# Reading a minibinder's interface with a phasin family protein, swap by swap

The starting design is a 93-residue minibinder that lays two long helices against a largely helical target, a phasin family protein from Spirochaetales.

Target sequence: MTFGDRMKELFEQGAHASKDFALKAGEVAQDLGGKGLQASKEFASKAGAKAQEMGEIGVLKFEIKQYEWQAQKLIGRLGTEAYKRLSEEDAETLSREDTAIKAILAEIASVKAAIEKRENEIQNRKG

Starting binder sequence: SEEADMMKFMLELGLIGFDSLVELIAFTIKELTKILANQEAADRNGGEDSEEAKKTIRSVIKILKKAIKELKALKKKVQNLMPEAEEMIAELN

Computed backbone of the complex, before any changes:
């Protein structure tokens, strides 16, 4: 039907797959527990540790995407200011020292630093 | 528009989620394969309990490998929607 409906269907299929995985992993852990406590404990511990690692990296990646959207908005604001100066106010040039432009550039630099920090954290966790 | 921007953002989040799940499932398959190999090596005391556990592990590994294929196909479908979202953003801007 719509682009949004197509998106929703794909995400629902992904959510179903995630739930099915959790159920299957639980079944194995329970069966291993019936066979021998050591194997069940080792499997559960390793699976839990990996899931935690993936969750922590996922949060960092999510935050990076949020900062990337912020940067896009800030670049749009910069374009709006440039249009105002050049087209509506008849400025011949733009200056990095213009108060509005300077403020927007500082915000962009801050957002880029936040992205870099999180990219470094992800890289450190892959070691 | 804001709607097209939101759709692109949601697609990007979905791709991160699919990648994370695939990696977790692949790790789980790797660990189950190790458990299966260890049980086969230790089968000096094997019985029907050992054989049923090994059958269960093999069945789950097969299911998880299929799940990875399905998730990668879903990821590709989401990736194919990304150009549509970008085109909508470009047309509205």
């Amino acid at each position: 039907m719509t682009f949004g409906d197509r998106m929703k269907e794909l995400f629902e299929q992904g959510a179903h797959a995630s739930k099915d995985f959790a159920l299957k992993a639980g079944e194995v852990a329970q069966d291993l527990g019936g066979k021998g406590l050591q194997a069940s404990k080792e499997f559960a511990s390793k699976a839990g540790a990996k899931a935690q690692e993936m969750g922590e990296i996922g949060v960092l990646k999510f935050e990076i995407k949020q900062y990337e959207w912020q940067a896009q908005k800030l670049i749009g604001r910069l374009g709006t200011e440039a249009y105002k100066r050049l087209s509506e106010e008849d400025a011949e040039t733009l200056s990095r020292e213009d108060t509005a432009i300077k403020a927007i550039l500082a915000e962009i630099a801050s957002v880029k630093a936040a992205i870099e920090k999180r990219e470094n954290e992800i890289q450190n966790r892959k070691g | 528009s804001e709607e097209a921007d939101m759709m692109k953002f949601m697609l990007e989040l979905g791709l991160i989620g699919f990648d994370s799940l695939v990696e977790l499932i692949a790790f789980t398959i790797k660990e189950l394969t190790k458990i299966l190999a260890n049980q086969e090596a230790a089968d000096r005391n094997g019985g029907e309990d050992s054989e049923e556990a090994k059958k269960t592990i093999r069945s789950v590994i097969k299911i998880l490998k299929k799940a990875i294929k399905e998730l990668k196909a879903l990821k590709k479908k989401v990736q194919n929607l990304m150009p549509e979202a970008e085109e909508m953003i470009a047309e509205l801007n």

The binder's first helix spans much of the target, touching Phe3, Met7, Phe21 and Phe43 and forming salt bridges with Lys46 and Lys50. Its second helix follows the target from Lys35 back to Phe3 and Arg6. Every structure and outcome here is computed, and none has been measured. Each mutant is compared with the parent, meaning the best design so far.

## F18W/L24I

What happens when binder Phe18 grows to tryptophan and Leu24 becomes isoleucine? The calculation strongly disfavors the pair and finds no reliable pose. In the parent, Phe18 rests on target Gly14, while Leu24 sits among target Phe21, Lys50 and Ala51. A larger ring or a branch nearer the backbone could upset those fits, but this mutant cannot separate the two.

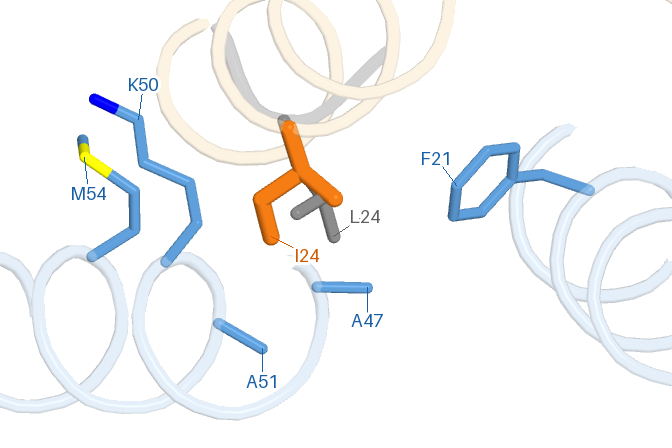
The L24I swap near target Phe21, Lys50 and Ala51, with the old side chain gray, the new one orange and target residues blue. The close-ups each come from a single predicted structure, whose polar contacts are dashed; a bond that most other predictions lack is treated as absent in the text.

## A53N

How does asparagine fare in place of binder Ala53? Predicted binding is much weaker, and the model cannot settle on a complex. Alanine's methyl group, on the second helix, lies against target Lys35. The larger, polar amide may fit poorly there, and asparagine is also less suited to a helix.

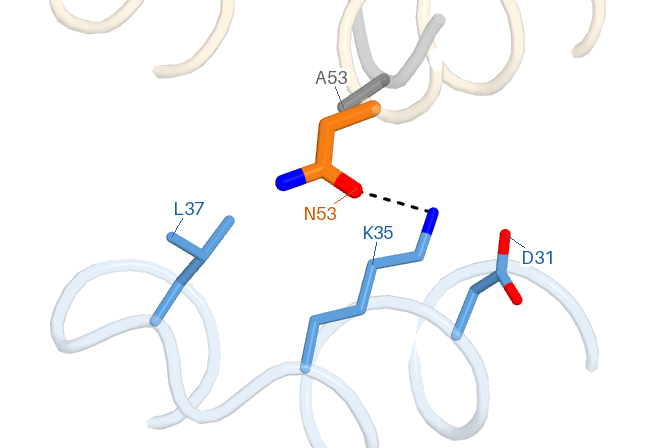
A53N beside target Asp31, Lys35 and Leu37.

## D49L

What does leucine do at binder Asp49, in the loop between the helices? Predicted binding is about the same. Aspartate only grazes target Lys35, whereas leucine reaches target Leu37, and binder Leu74 picks up target Leu10. These added nonpolar contacts bring no clear benefit, so the parent stays.

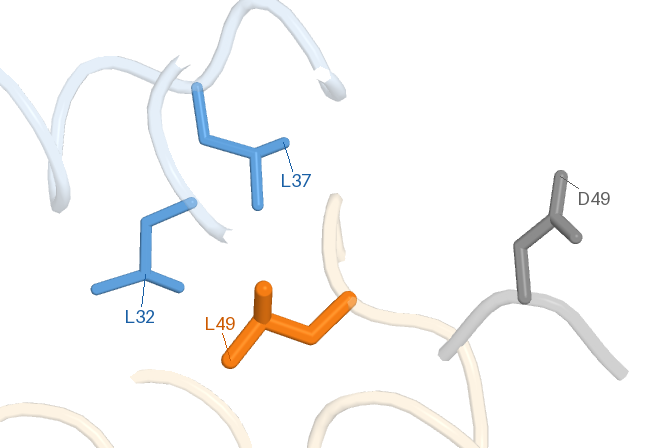
D49L near target Leu32 and Leu37, with the old binder overlaid on the new pose.

## L74D

And if the exchange runs the other way, turning binder Leu74 into aspartate? This swap is heavily disfavored by the calculation, leaving no dependable pose. Leucine lies against target Gln13, close to Leu10. A short, charged side chain probably gives up nonpolar packing and is costly to shield from water.

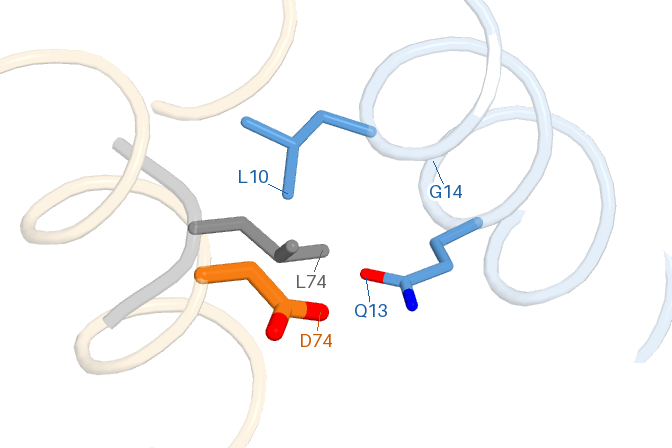
L74D among target Leu10, Gln13 and Gly14.

## D49I

How does isoleucine compare with aspartate at binder position 49? The calculation has no real preference. The faint touch on target Lys35 gives way to no lasting contact, while binder Leu81 gains target Leu10. Three different side chains perform alike here, suggesting that this loop position contributes little.

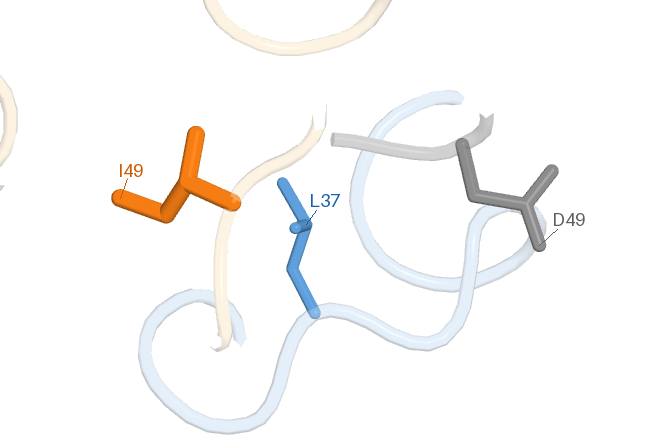
D49I near target Leu37, with the old binder overlaid on the new pose.

## I16V/L81I

What follows from trimming binder Ile16 to valine while changing Leu81 to isoleucine? Predicted binding falls sharply, and no convincing pose emerges. Ile16 normally lies along target Lys61 and Lys65, and Leu81 meets target Phe3, Arg6 and Met7. Both swaps keep the chemistry nonpolar, so reach or shape may be at issue, though neither can be singled out.

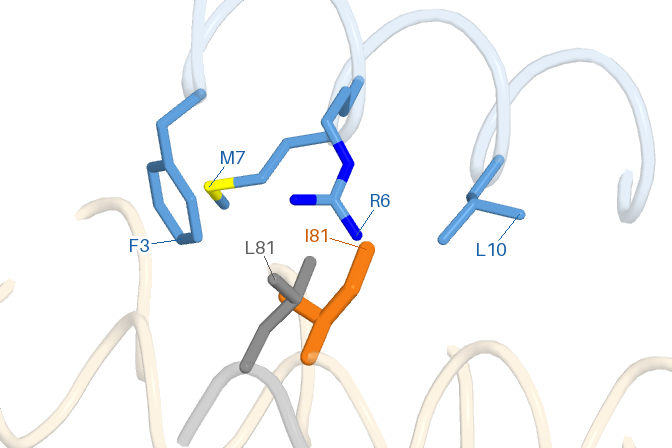
L81I beside target Phe3, Arg6, Met7 and Leu10.

## M7I/L32W

What about isoleucine for binder Met7 together with tryptophan for binder Leu32? The calculation strongly disfavors this mutant and cannot place it with confidence. The parent's methionine touches target Phe3 and Met7, and its leucine meets target Phe43. Lost flexibility at the first site or crowding at the second could be responsible.

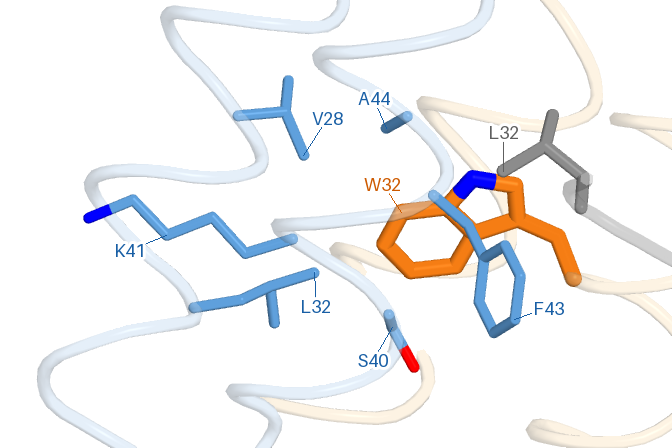
L32W near target Val28, Leu32 and Phe43.

## M7Q

How does the design respond to glutamine at binder Met7? Predicted binding is stronger. Glutamine keeps methionine's contacts with target Phe3 and Met7, and binder Met88 now joins in on Phe3. Its unbranched stem may preserve the packing while its amide tolerates exposure to water. M7Q is carried forward, and this mutant becomes the parent.

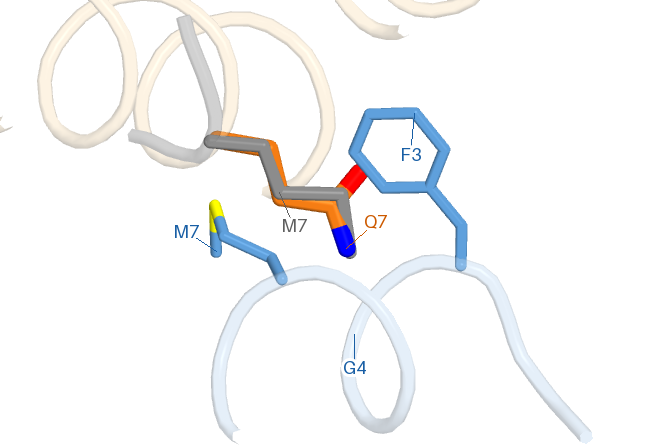
M7Q beside target Phe3, Gly4 and Met7.

## V60L

What comes of lengthening binder Val60 to leucine? The swap is disfavored by the calculation. Either side chain touches target Val28, so the extra carbon finds no new partner. Elsewhere, binder Thr56 gains a hydrogen bond to target Lys35, and binder Asp5 loses target Trp69. These small changes do not clearly explain the decline, and the parent keeps valine.

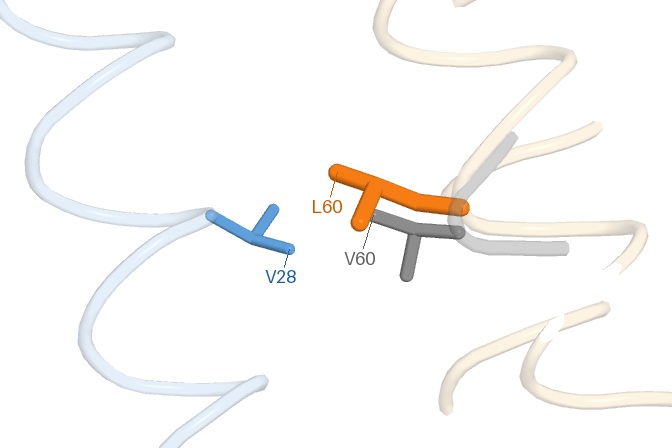
V60L beside target Val28.

## L21M/V60L

What if V60L is accompanied by methionine at binder Leu21? Predicted binding roughly matches the parent's. Position 21 trades target Ala17 for Phe21 while keeping Ser18. Binder Leu60 reaches target Lys24 and Ala25 as well as Val28, and binder Glu12 forms a salt bridge with target Lys65. Methionine seems to offset the cost of V60L alone, but neither swap is kept.

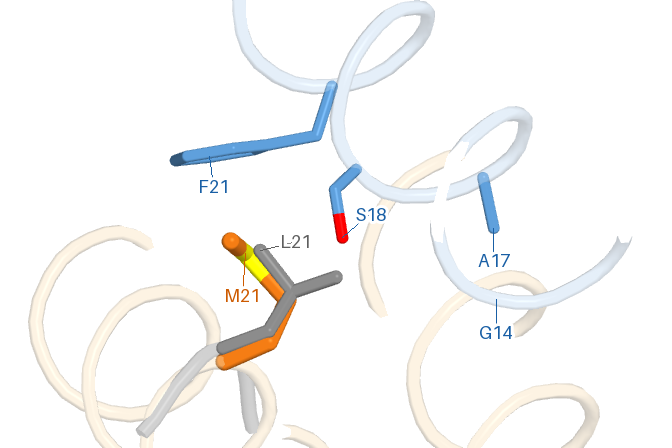
L21M among target Gly14, Ala17, Ser18 and Phe21.

## E84Q

How much changes when binder Glu84 becomes glutamine? Predicted binding is far weaker, with no trustworthy pose. Glutamate, on the second helix, leans on target Phe3 and forms a salt bridge with target Arg6. Glutamine is nearly the same shape but neutral, which points to the lost charge as the likely cause.

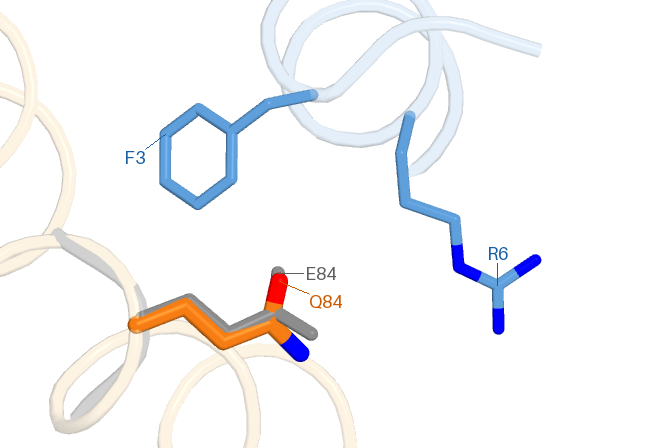
E84Q beside target Phe3 and Arg6.

## P83E

What does glutamate bring in place of the neighboring binder Pro83? The calculation rates the two about equally. Neither holds a contact with the target. Binder Leu74 gains target Leu10, while binder Asp5 and Glu84 lose their packing on target Trp69 and Phe3, respectively. Removing proline often helps a helix, but no advantage appears here, and proline stays.

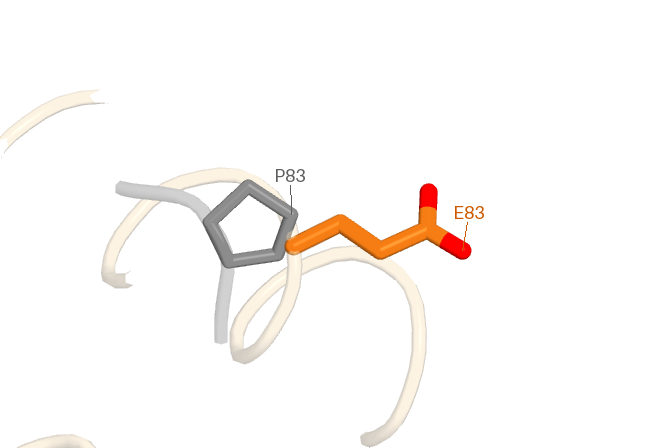
P83E, with no target residue close enough to be drawn.

## Q7E

What happens when binder Gln7 takes on a charge as glutamate? Predicted binding is weaker. The side chain still touches target Phe3 and Met7, and binder Glu12 even gains a salt bridge with target Lys65. A negative charge probably suits those two nonpolar partners less well than a neutral amide does, so glutamine remains.

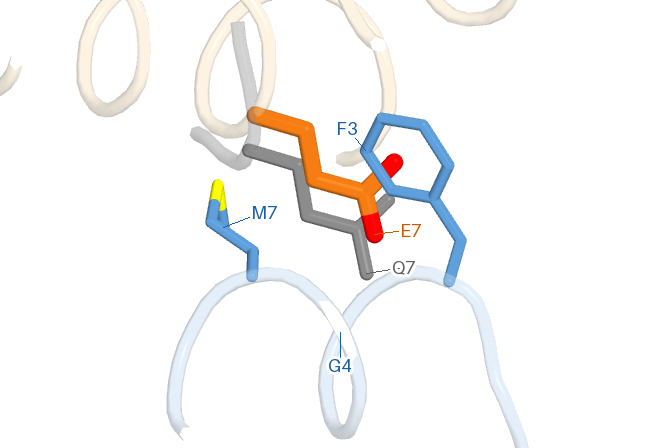
Q7E beside target Phe3, Gly4 and Met7.

## L24I

How does isoleucine at binder Leu24 fare on its own? The calculation disfavors it, although a pose survives. Isoleucine keeps target Phe21 and Ala51 but exchanges Lys50 for Met54, and binder Glu52 gains a backbone hydrogen bond to target Lys35. The two side chains are isomers, so leucine's branching presumably fits this spot between target helices better.

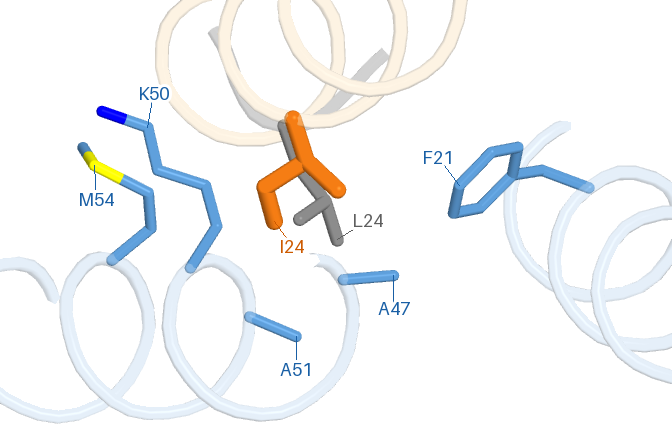
L24I among target Phe21, Ala47, Lys50, Ala51 and Met54.

## I16W/L21Y

What do aromatic rings do at binder Ile16 and Leu21? The pair is strongly disfavored by the calculation, which yields no firm pose. In the current parent, Ile16 touches target Lys61 and Phe62, while Leu21 lies on target Ala17 and Ser18. Either ring might crowd the opposing helix, and this mutant does not say which.

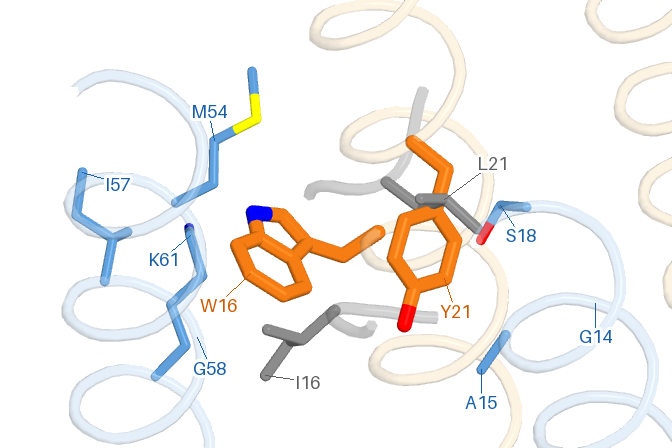
I16W/L21Y near target Gly14, Ser18, Met54, Gly58 and Lys61.

## I25V/Q39E

What results from shortening binder Ile25 to valine and turning Gln39 into glutamate? Predicted binding hardly moves. Valine still reaches target Phe21, and position 39 goes from brushing target Leu37 to resting against it. Both first-helix swaps may be tolerated, or their effects may cancel. The parent is retained.

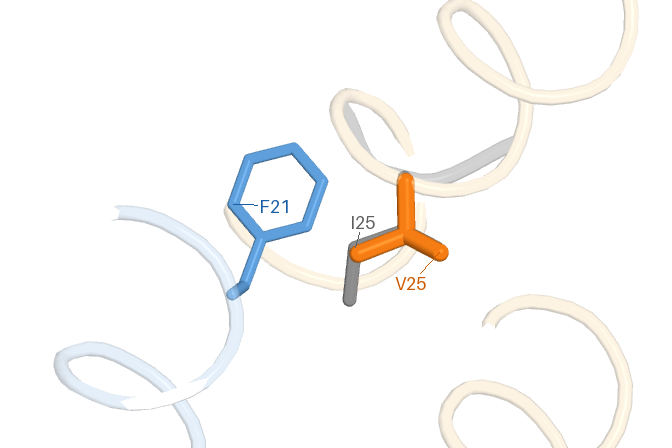
I25V beside target Phe21.

## M10F

How does phenylalanine serve in place of binder Met10? Predicted binding is much weaker, and the complex has no well-defined pose. Methionine lies against target Met7, with Phe11 nearby. Although the neighborhood is nonpolar, a rigid ring may be unable to follow the path of methionine's flexible chain.

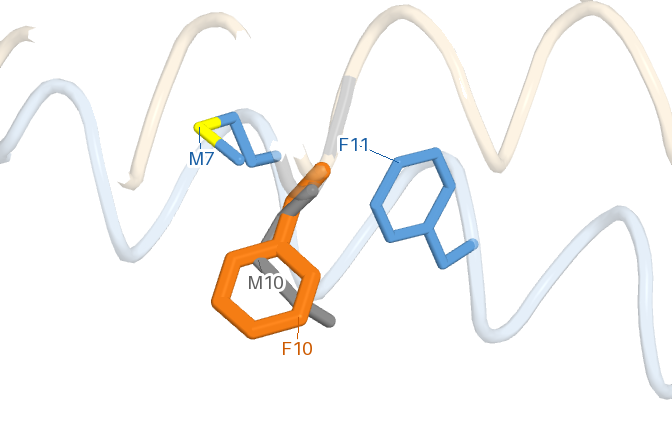
M10F beside target Met7 and Phe11.

## G14Y/V60L

What happens when tyrosine replaces binder Gly14 alongside V60L? The calculation strongly favors this mutant, which becomes the parent. Glycine scarcely reaches target Phe11, but tyrosine packs against target Met7, Leu10 and Phe11, apparently filling vacant space.

The pose also shifts. Binder Leu60 leaves target Val28 for Leu32, Lys35 and Leu37. Binder Phe18 moves from target Phe11 to Leu10, while binder Leu21 and Glu31 gain target Phe21 and Phe43, respectively. Binder Leu64 lets go of target Phe21, and binder Leu71 of target Ala17.

Because V60L alone is disfavored in the same parent, adding tyrosine is what turns the result around. G14Y is never tried alone, however, so it may still need the leucine.

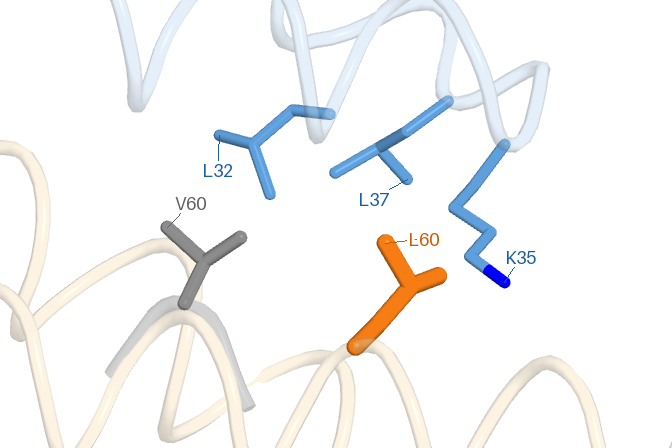
V60L near target Leu32, Lys35 and Leu37, with the old binder overlaid on the new pose.

## What the predictions favor against this target

The best design carries M7Q/G14Y/V60L. Its predicted binding is far stronger than the starting design's, and its interface is modelled with confidence.

Final binder sequence: SEEADMQKFMLELYLIGFDSLVELIAFTIKELTKILANQEAADRNGGEDSEEAKKTIRSLIKILKKAIKELKALKKKVQNLMPEAEEMIAELN

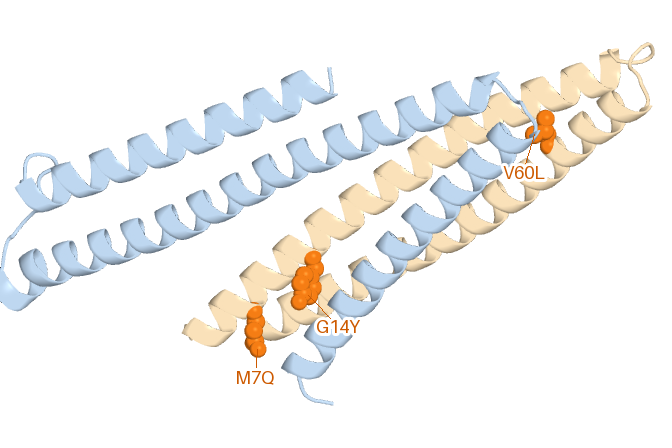
The whole final complex, with the target pale blue, the binder pale orange and side chains that differ from the start as orange spheres.

The predictions favor thorough coverage of the target's nonpolar patch at Phe3, Met7, Leu10 and Phe11. The binder supplies neutral Gln7, flexible Met10, aliphatic Leu11 and aromatic Tyr14, backed by Met88 and Leu92. Farther along, binder Leu21, Leu24, Ile25, Leu71 and Leu74 surround target Phe21, and binder Leu32 and Ile35 meet target Phe43. Binder Phe9, Leu13 and Ile16 cover the stretch from target Lys61 to Trp69. Leucine at binder position 60 is favored only in company with Tyr14.

Acidic side chains belong opposite the target's basic ones. Binder Glu12, Glu23, Glu31 and Glu70 pair with target Lys65, Lys50, Lys46 and Lys24, respectively. Target Arg6 also appears to want an acidic partner, first binder Glu84 and then Glu91 once the second helix has slid along the target.

Judging from the earlier pose, the swaps to avoid are a negative charge at binder position 7 or 74, asparagine at 53, phenylalanine at 10, isoleucine at 24 and the loss of Arg6's acidic partner. The swaps tried at binder positions 49 and 83 make little difference. Added bulk is favored where the binder leaves room beside nonpolar target residues, and looks risky where the helices already meet closely.